A tryptophan sits on the first strand of our target, a RusA family crossover junction endodeoxyribonuclease from Actinomycetes. A 68-residue minibinder pairs a strand with this one and reaches a nearby helix and loop. Every structure and outcome here comes from computation, not from experiment.

Target: MTSLWVPGHPAPQGSKRHIGGGRMIESSKALKPWRSLVALRARAAGFNLAPGPVAVSTEFVLRRPASAPKTSHVHAIRRPDVDKLVRAILDALTGIAYVDDSQVTHLYAGKRLAVSGEPSGALITVRSLA

Starting binder: DEKLYILKFREASGNLVIPVFASKEQAKAYLRYLVKSGKPLRAFKFIDSDGRIFYARNAREMLEKISQ

Predicted starting complex, target first:
Amino acid sequence: MTSLWVPGHPAPQGSKRHIGGGRMIESSKALKPWRSLVALRARAAGFNLAPGPVAVSTEFVLRRPASAPKTSHVHAIRRPDVDKLVRAILDALTGIAYVDDSQVTHLYAGKRLAVSGEPSGALITVRSLA
Amino acid sequence: DEKLYILKFREASGNLVIPVFASKEQAKAYLRYLVKSGKPLRAFKFIDSDGRIFYARNAREMLEKISQ
């Protein structure tokens, strides 16, 4: 089993905010740079298009807020939402690990806070099920 | 375009992990974390942006090799 580690600050996809006058935009301005970073790293790690069904697993390691306890039992219960973090990864991998994200039949995800000295990022695994 | 530095290592389970970095300094910082973590990682390989390849038995040895 092969896992890609992408260092950086995972950005959510699909969060909207009001900007006045009933208008809404994508909340995270970091989304497109993050998706491009993931795509570039996946190509460099040798990800290739799977012909059939795949399982995708993601672990998001988020930066610790300054107020968080230093112990390892602090869960990441603030935004960004894990499903929105996953959406960014699935879209970033389209055309790299699979042609269409409908090929993703199994999806696993978690988010946690980085421990002391741990770099933030995403651990991404794509496994062919055929 | 963007220069890439590729690290590979195996976890105790046998899983291959591939961190990909934008700089050698980012890779060194990650290796310092791995050394400090005490995780039983093995079979390290590093590919710098020029395609130069380094092998090591553990994170500490790899960090030493790429810091020279």
């Amino acid at each position: 089993m092969t896992s890609l580690w992408v260092p950086g600050h995972p950005a959510p996809q699909g969060s909207k905010r009001h900007i006045g006058g009933g208008r809404m935009i994508e909340s995270s301005k970091a989304l497109k740079p993050w998706r491009s970073l993931v795509a570039l790293r996946a190509r460099a790690a040798g990800f290739n298009l799977a012909p059939g069904p795949v399982a995708v697993s993601t672990e998001f390691v988020l930066r610790r807020p300054a107020s968080a306890p230093k112990t390892s039992h602090v869960h990441a219960i603030r935004r960004p939402d894990v499903d929105k973090l996953v959406r960014a990864i699935l879209d970033a991998l389209t055309g790299i690990a699979y042609v269409d994200d409908s090929q993703v039949t199994h999806l696993y995800a978690g988010k946690r806070l980085a421990v002391s000295g741990e770099p933030s990022g995403a651990l991404i695994t794509v496994r062919s099920l055929a | 375009d963007e220069k890439l530095y590729i690290l590979k290592f195996r976890e105790a389970s046998g899983n291959l992990v591939i961190p990909v970095f934008a700089s050698k300094e980012q890779a060194k910082a990650y290796l310092r974390y791995l050394v400090k973590s005490g995780k039983p990682l093995r079979a390290f390989k590093f590919i710098d942006s020029d395609g130069r390849i380094f092998y090591a038995r553990n994170a500490r040895e790899m960090l030493e090799k790429i810091s020279q």

That tryptophan is the target's W5. Each mutant of the binder is compared with the reference, the best design so far.

What do L4M and A22M do together?

Prediction: a large loss in binding. In the reference, the binder's loop residue L4 rests against the target's L40, and A22 grazes the target's R41. The mutant cannot be placed reliably, so neither methionine can be singled out.

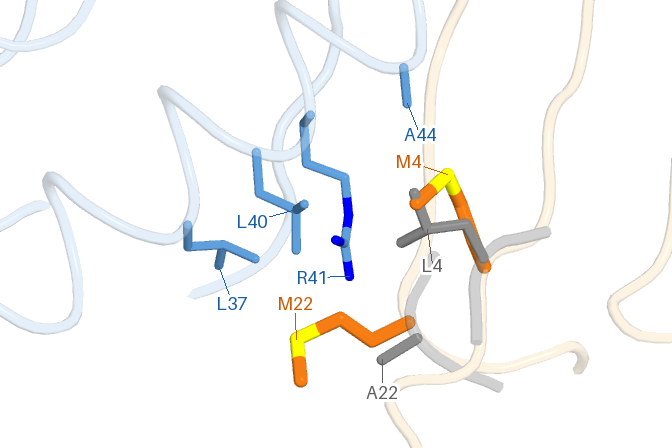
L4M and A22M near the target's L40 and R41, with old side chains gray, new ones orange and target residues blue. Dashes in these pictures mark polar contacts in a single prediction; only those that persist from model to model count as bonds in the text.

How about Y33W with Y55R?

Prediction: the pair is expected to make a stronger binder, and becomes the reference. On the binder's first helix, Y33 lies against the target's G117, E118 and P119. Tryptophan keeps these and adds V115, plausibly because its broader ring covers more of the loop. Position 55 has no steady contact either way, though it may still contribute.

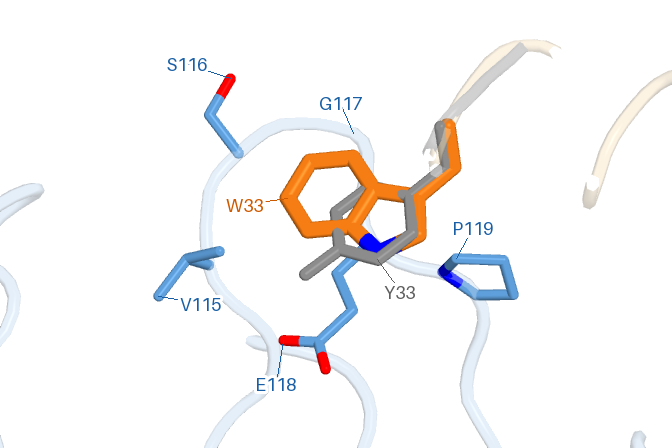
Y33W beside the target's loop from V115 to P119.

What happens with E2W and L4Q?

Prediction: a steep loss in binding, with no dependable pose. The binder's E2 forms a salt bridge with the target's R41 and, like its neighbor L4, touches the target's L40. Tryptophan removes the charge and glutamine makes a greasy contact polar; either could matter.

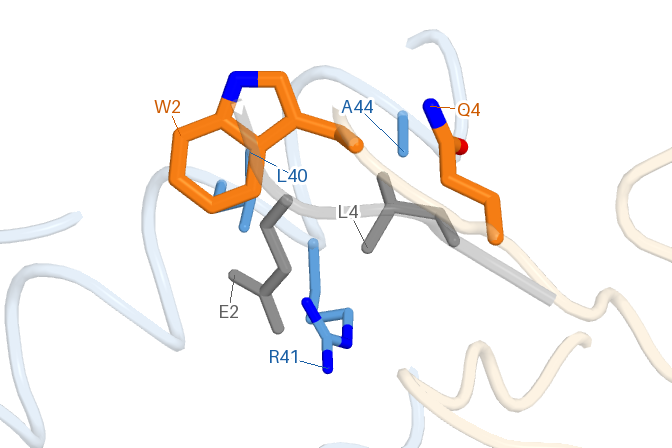
E2W and L4Q with the target's L40, R41 and A44.

And F21Y with W33Y?

Prediction: this mutant is expected to be a much weaker binder, and its placement is uncertain. F21, on the binder's pairing strand, sits against the target's P7, and tyrosine adds a hydroxyl there. W33Y restores the starting residue, which did not reach the target's V115. Their effects cannot be separated.

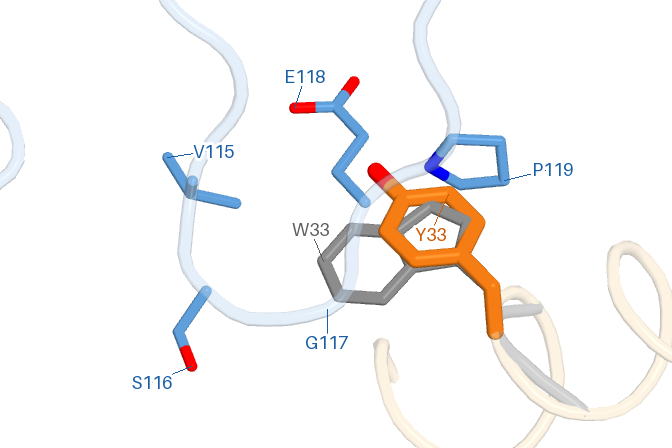
W33Y, overlaid on the reference pose, by the target's V115 to P119.

What comes of I18M and F21M?

Prediction: binding is predicted to diminish sharply, and no clear pose emerges. The binder's I18 touches the target's T2 and A45 while its backbone hydrogen-bonds to S3 and W5. Flexible methionines stay hydrophobic but lose both isoleucine's branch and phenylalanine's ring, so shape may matter.

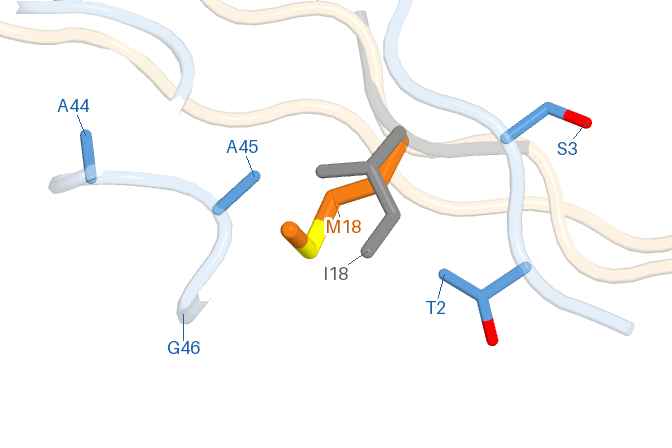
I18M, overlaid on the reference pose, near the target's T2, S3 and A45.

What does F21H do alone?

Prediction: a large loss in binding. Histidine still meets the target's P7, so the contacts do not explain it. The site may prefer phenylalanine's fully nonpolar ring, which would also fit the tyrosine and methionine mutants.

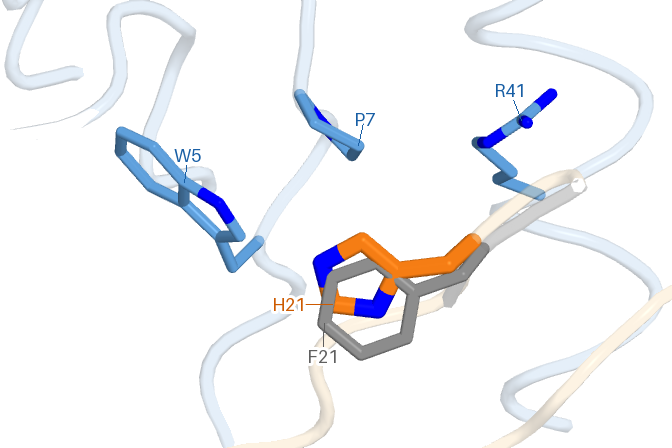
F21H among the target's W5, P7 and R41.

How do L16Y and F21Q fare?

Prediction: they are predicted to impair binding severely, leaving the pose unresolved. The binder's L16 touches the target's T2 and makes backbone hydrogen bonds with M1 and S3. Tyrosine adds bulk there, while glutamine removes the ring beside the target's P7. Either might be responsible.

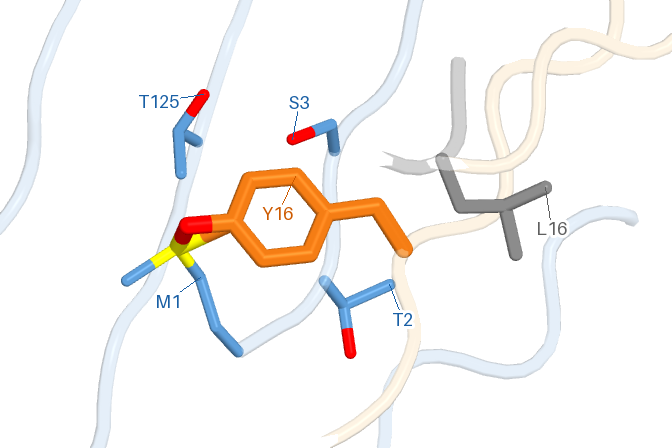
L16Y next to the target's M1, T2 and S3.

What about I18E?

Prediction: a far weaker binder is expected, with no trustworthy pose. Glutamate puts a charge where isoleucine nestles against the target's T2 and A45. Losing that branched, nonpolar fit probably unsettles the strand pairing too.

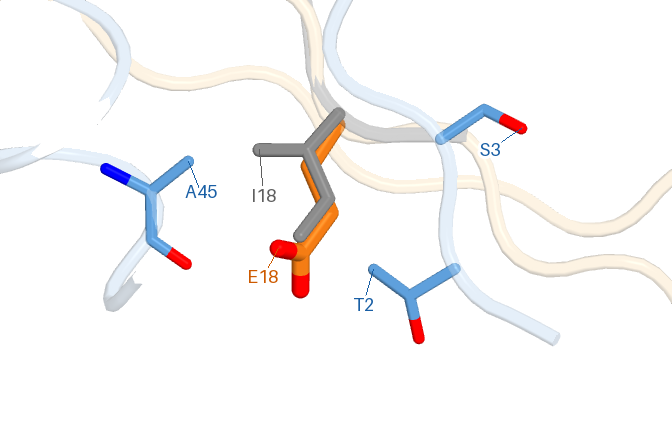
I18E, overlaid on the reference pose, with the target's T2, S3 and A45.

What follows from L4F and Y30D?

Prediction: a heavy loss in binding, without a settled pose. Phenylalanine enlarges the binder's side chain facing the target's L40. On the first helix, aspartate swaps a ring touching the target's W5 and P119 for a short, charged group. Both are plausible causes.

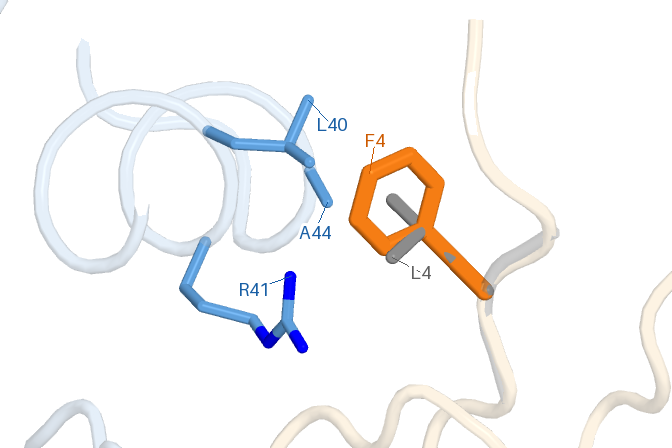
L4F, overlaid on the reference pose, near the target's L40, R41 and A44.

What is the effect of A29V?

Prediction: it is predicted to improve binding and is carried forward. A29, on the binder's first helix, has no steady target contact, whereas valine just brushes the target's P119. The extra nonpolar bulk may fill a small gap, though the contact is faint.

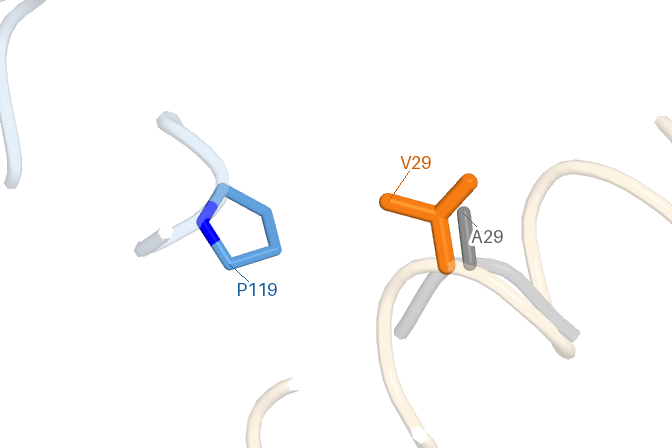
A29V beside the target's P119.

And Q26E with M62Q?

Prediction: a gain in binding, and both substitutions join the reference. Position 26, on the binder's first helix, touches the target's P7 before and after. Position 62, on the second helix, has no lasting target contact in either form. The contacts leave this gain unexplained.

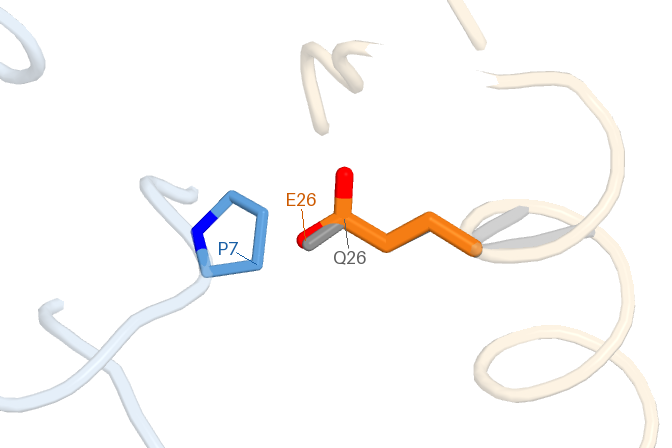
Q26E beside the target's P7.

Where do I18A and E26Q lead?

Prediction: binding is predicted to fall steeply, and the binder has no reliable placement. Alanine removes most of the side chain facing the target's T2 and A45, while E26Q restores the earlier residue by the target's P7. The result fits a need for isoleucine at 18 but does not isolate it.

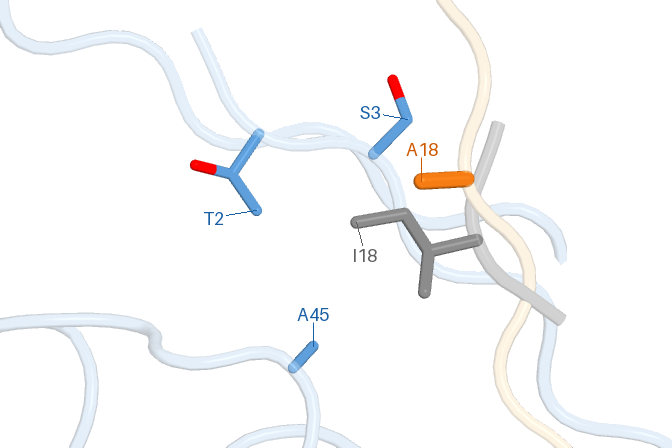
I18A with the target's T2, S3 and A45.

What does V20A change?

Prediction: it is predicted to impair binding greatly, with no credible pose. The binder's V20 contacts the target's L4 and R41, and its backbone hydrogen-bonds to the target's W5 and R41. Alanine could make the same bonds, so the likely cost is valine's bulk and its preference for strands.

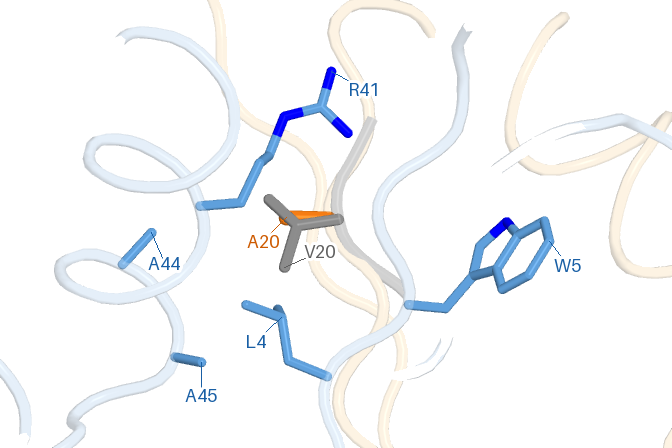
V20A among the target's L4, W5 and R41.

How about P19G?

Prediction: it is predicted to boost binding, and the glycine stays. P19, on the pairing strand, leans on the target's W5, which glycine only skims. The binder's F21 now reaches W5, while V20 loses its contact with the target's L4. Removing the rigid proline may let the neighboring rings settle together.

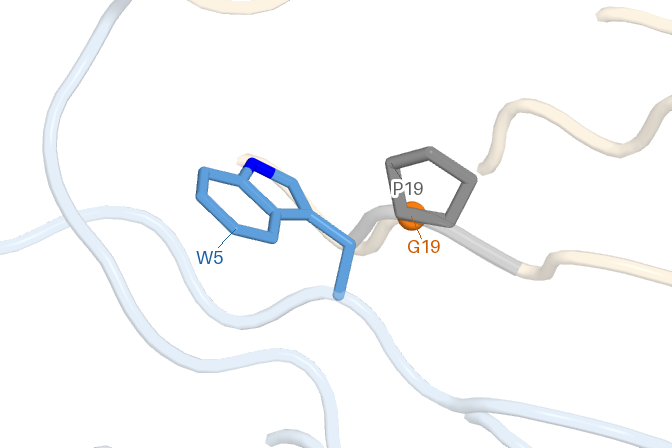
P19G next to the target's W5.

What happens with K36E?

Prediction: a weaker binder is expected. K36, on the binder's first helix, hydrogen-bonds to the backbone of the target's S116. Glutamate cannot donate such a bond and makes no steady contact, which probably accounts for the loss.

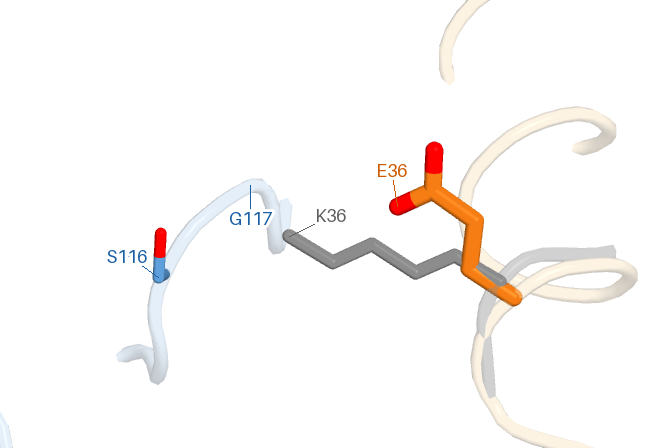
K36E near the target's S116 and G117.

And N15V with Y30I?

Prediction: a large loss in binding, with the pose in doubt. The binder's N15 touches the target's M1 at one end of the paired strands, and Y30 lies against the target's W5. The mutant gives up both an amide and an aromatic ring, and either could be the cause.

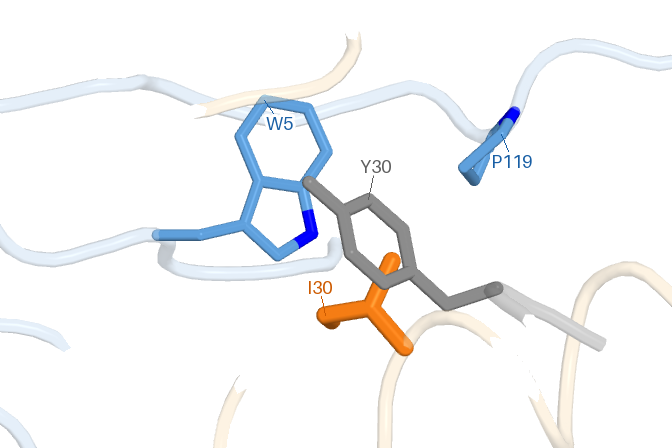
Y30I with the target's W5 and P119.

The best design overall carries P19G, Q26E, A29V, Y33W, Y55R and M62Q. It has a confidently modelled interface and is expected to be a much stronger binder than the starting design.

Final binder: DEKLYILKFREASGNLVIGVFASKEEAKVYLRWLVKSGKPLRAFKFIDSDGRIFRARNAREQLEKISQ

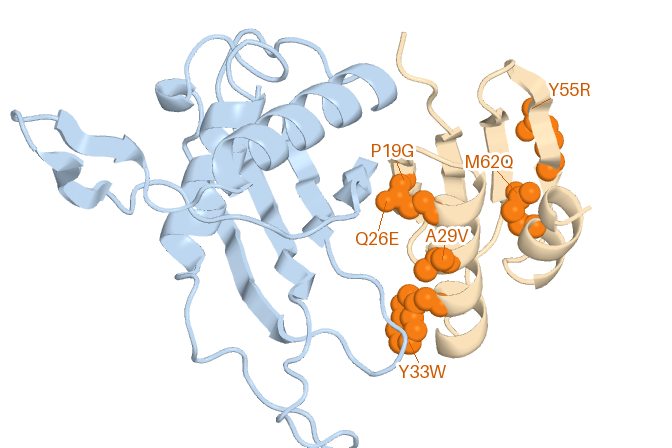
The final complex, with the target pale blue, the binder pale orange and side chains that differ from the start as orange spheres.

For this target, the predictions favor a binder strand whose positions 16, 18 and 20 pair with the backbone of the target's M1, S3 and W5. That strand does best with branched, nonpolar I18 and V20, glycine rather than proline at 19, and phenylalanine at 21 against the target's W5 and P7. Along the target's loop from V115 to P119, they favor a small hydrophobe at binder position 29 and a hydrogen-bond donor such as lysine at 36.

Evidence from paired substitutions is less certain, but supports keeping the binder's acidic E2 and aliphatic L4 by the target's helix, along with N15, L16, E26 and the aromatic Y30 and W33. The clearest things to avoid, by these predictions, are glutamate at 18 or 36, a smaller side chain at 20 and a polar ring at 21.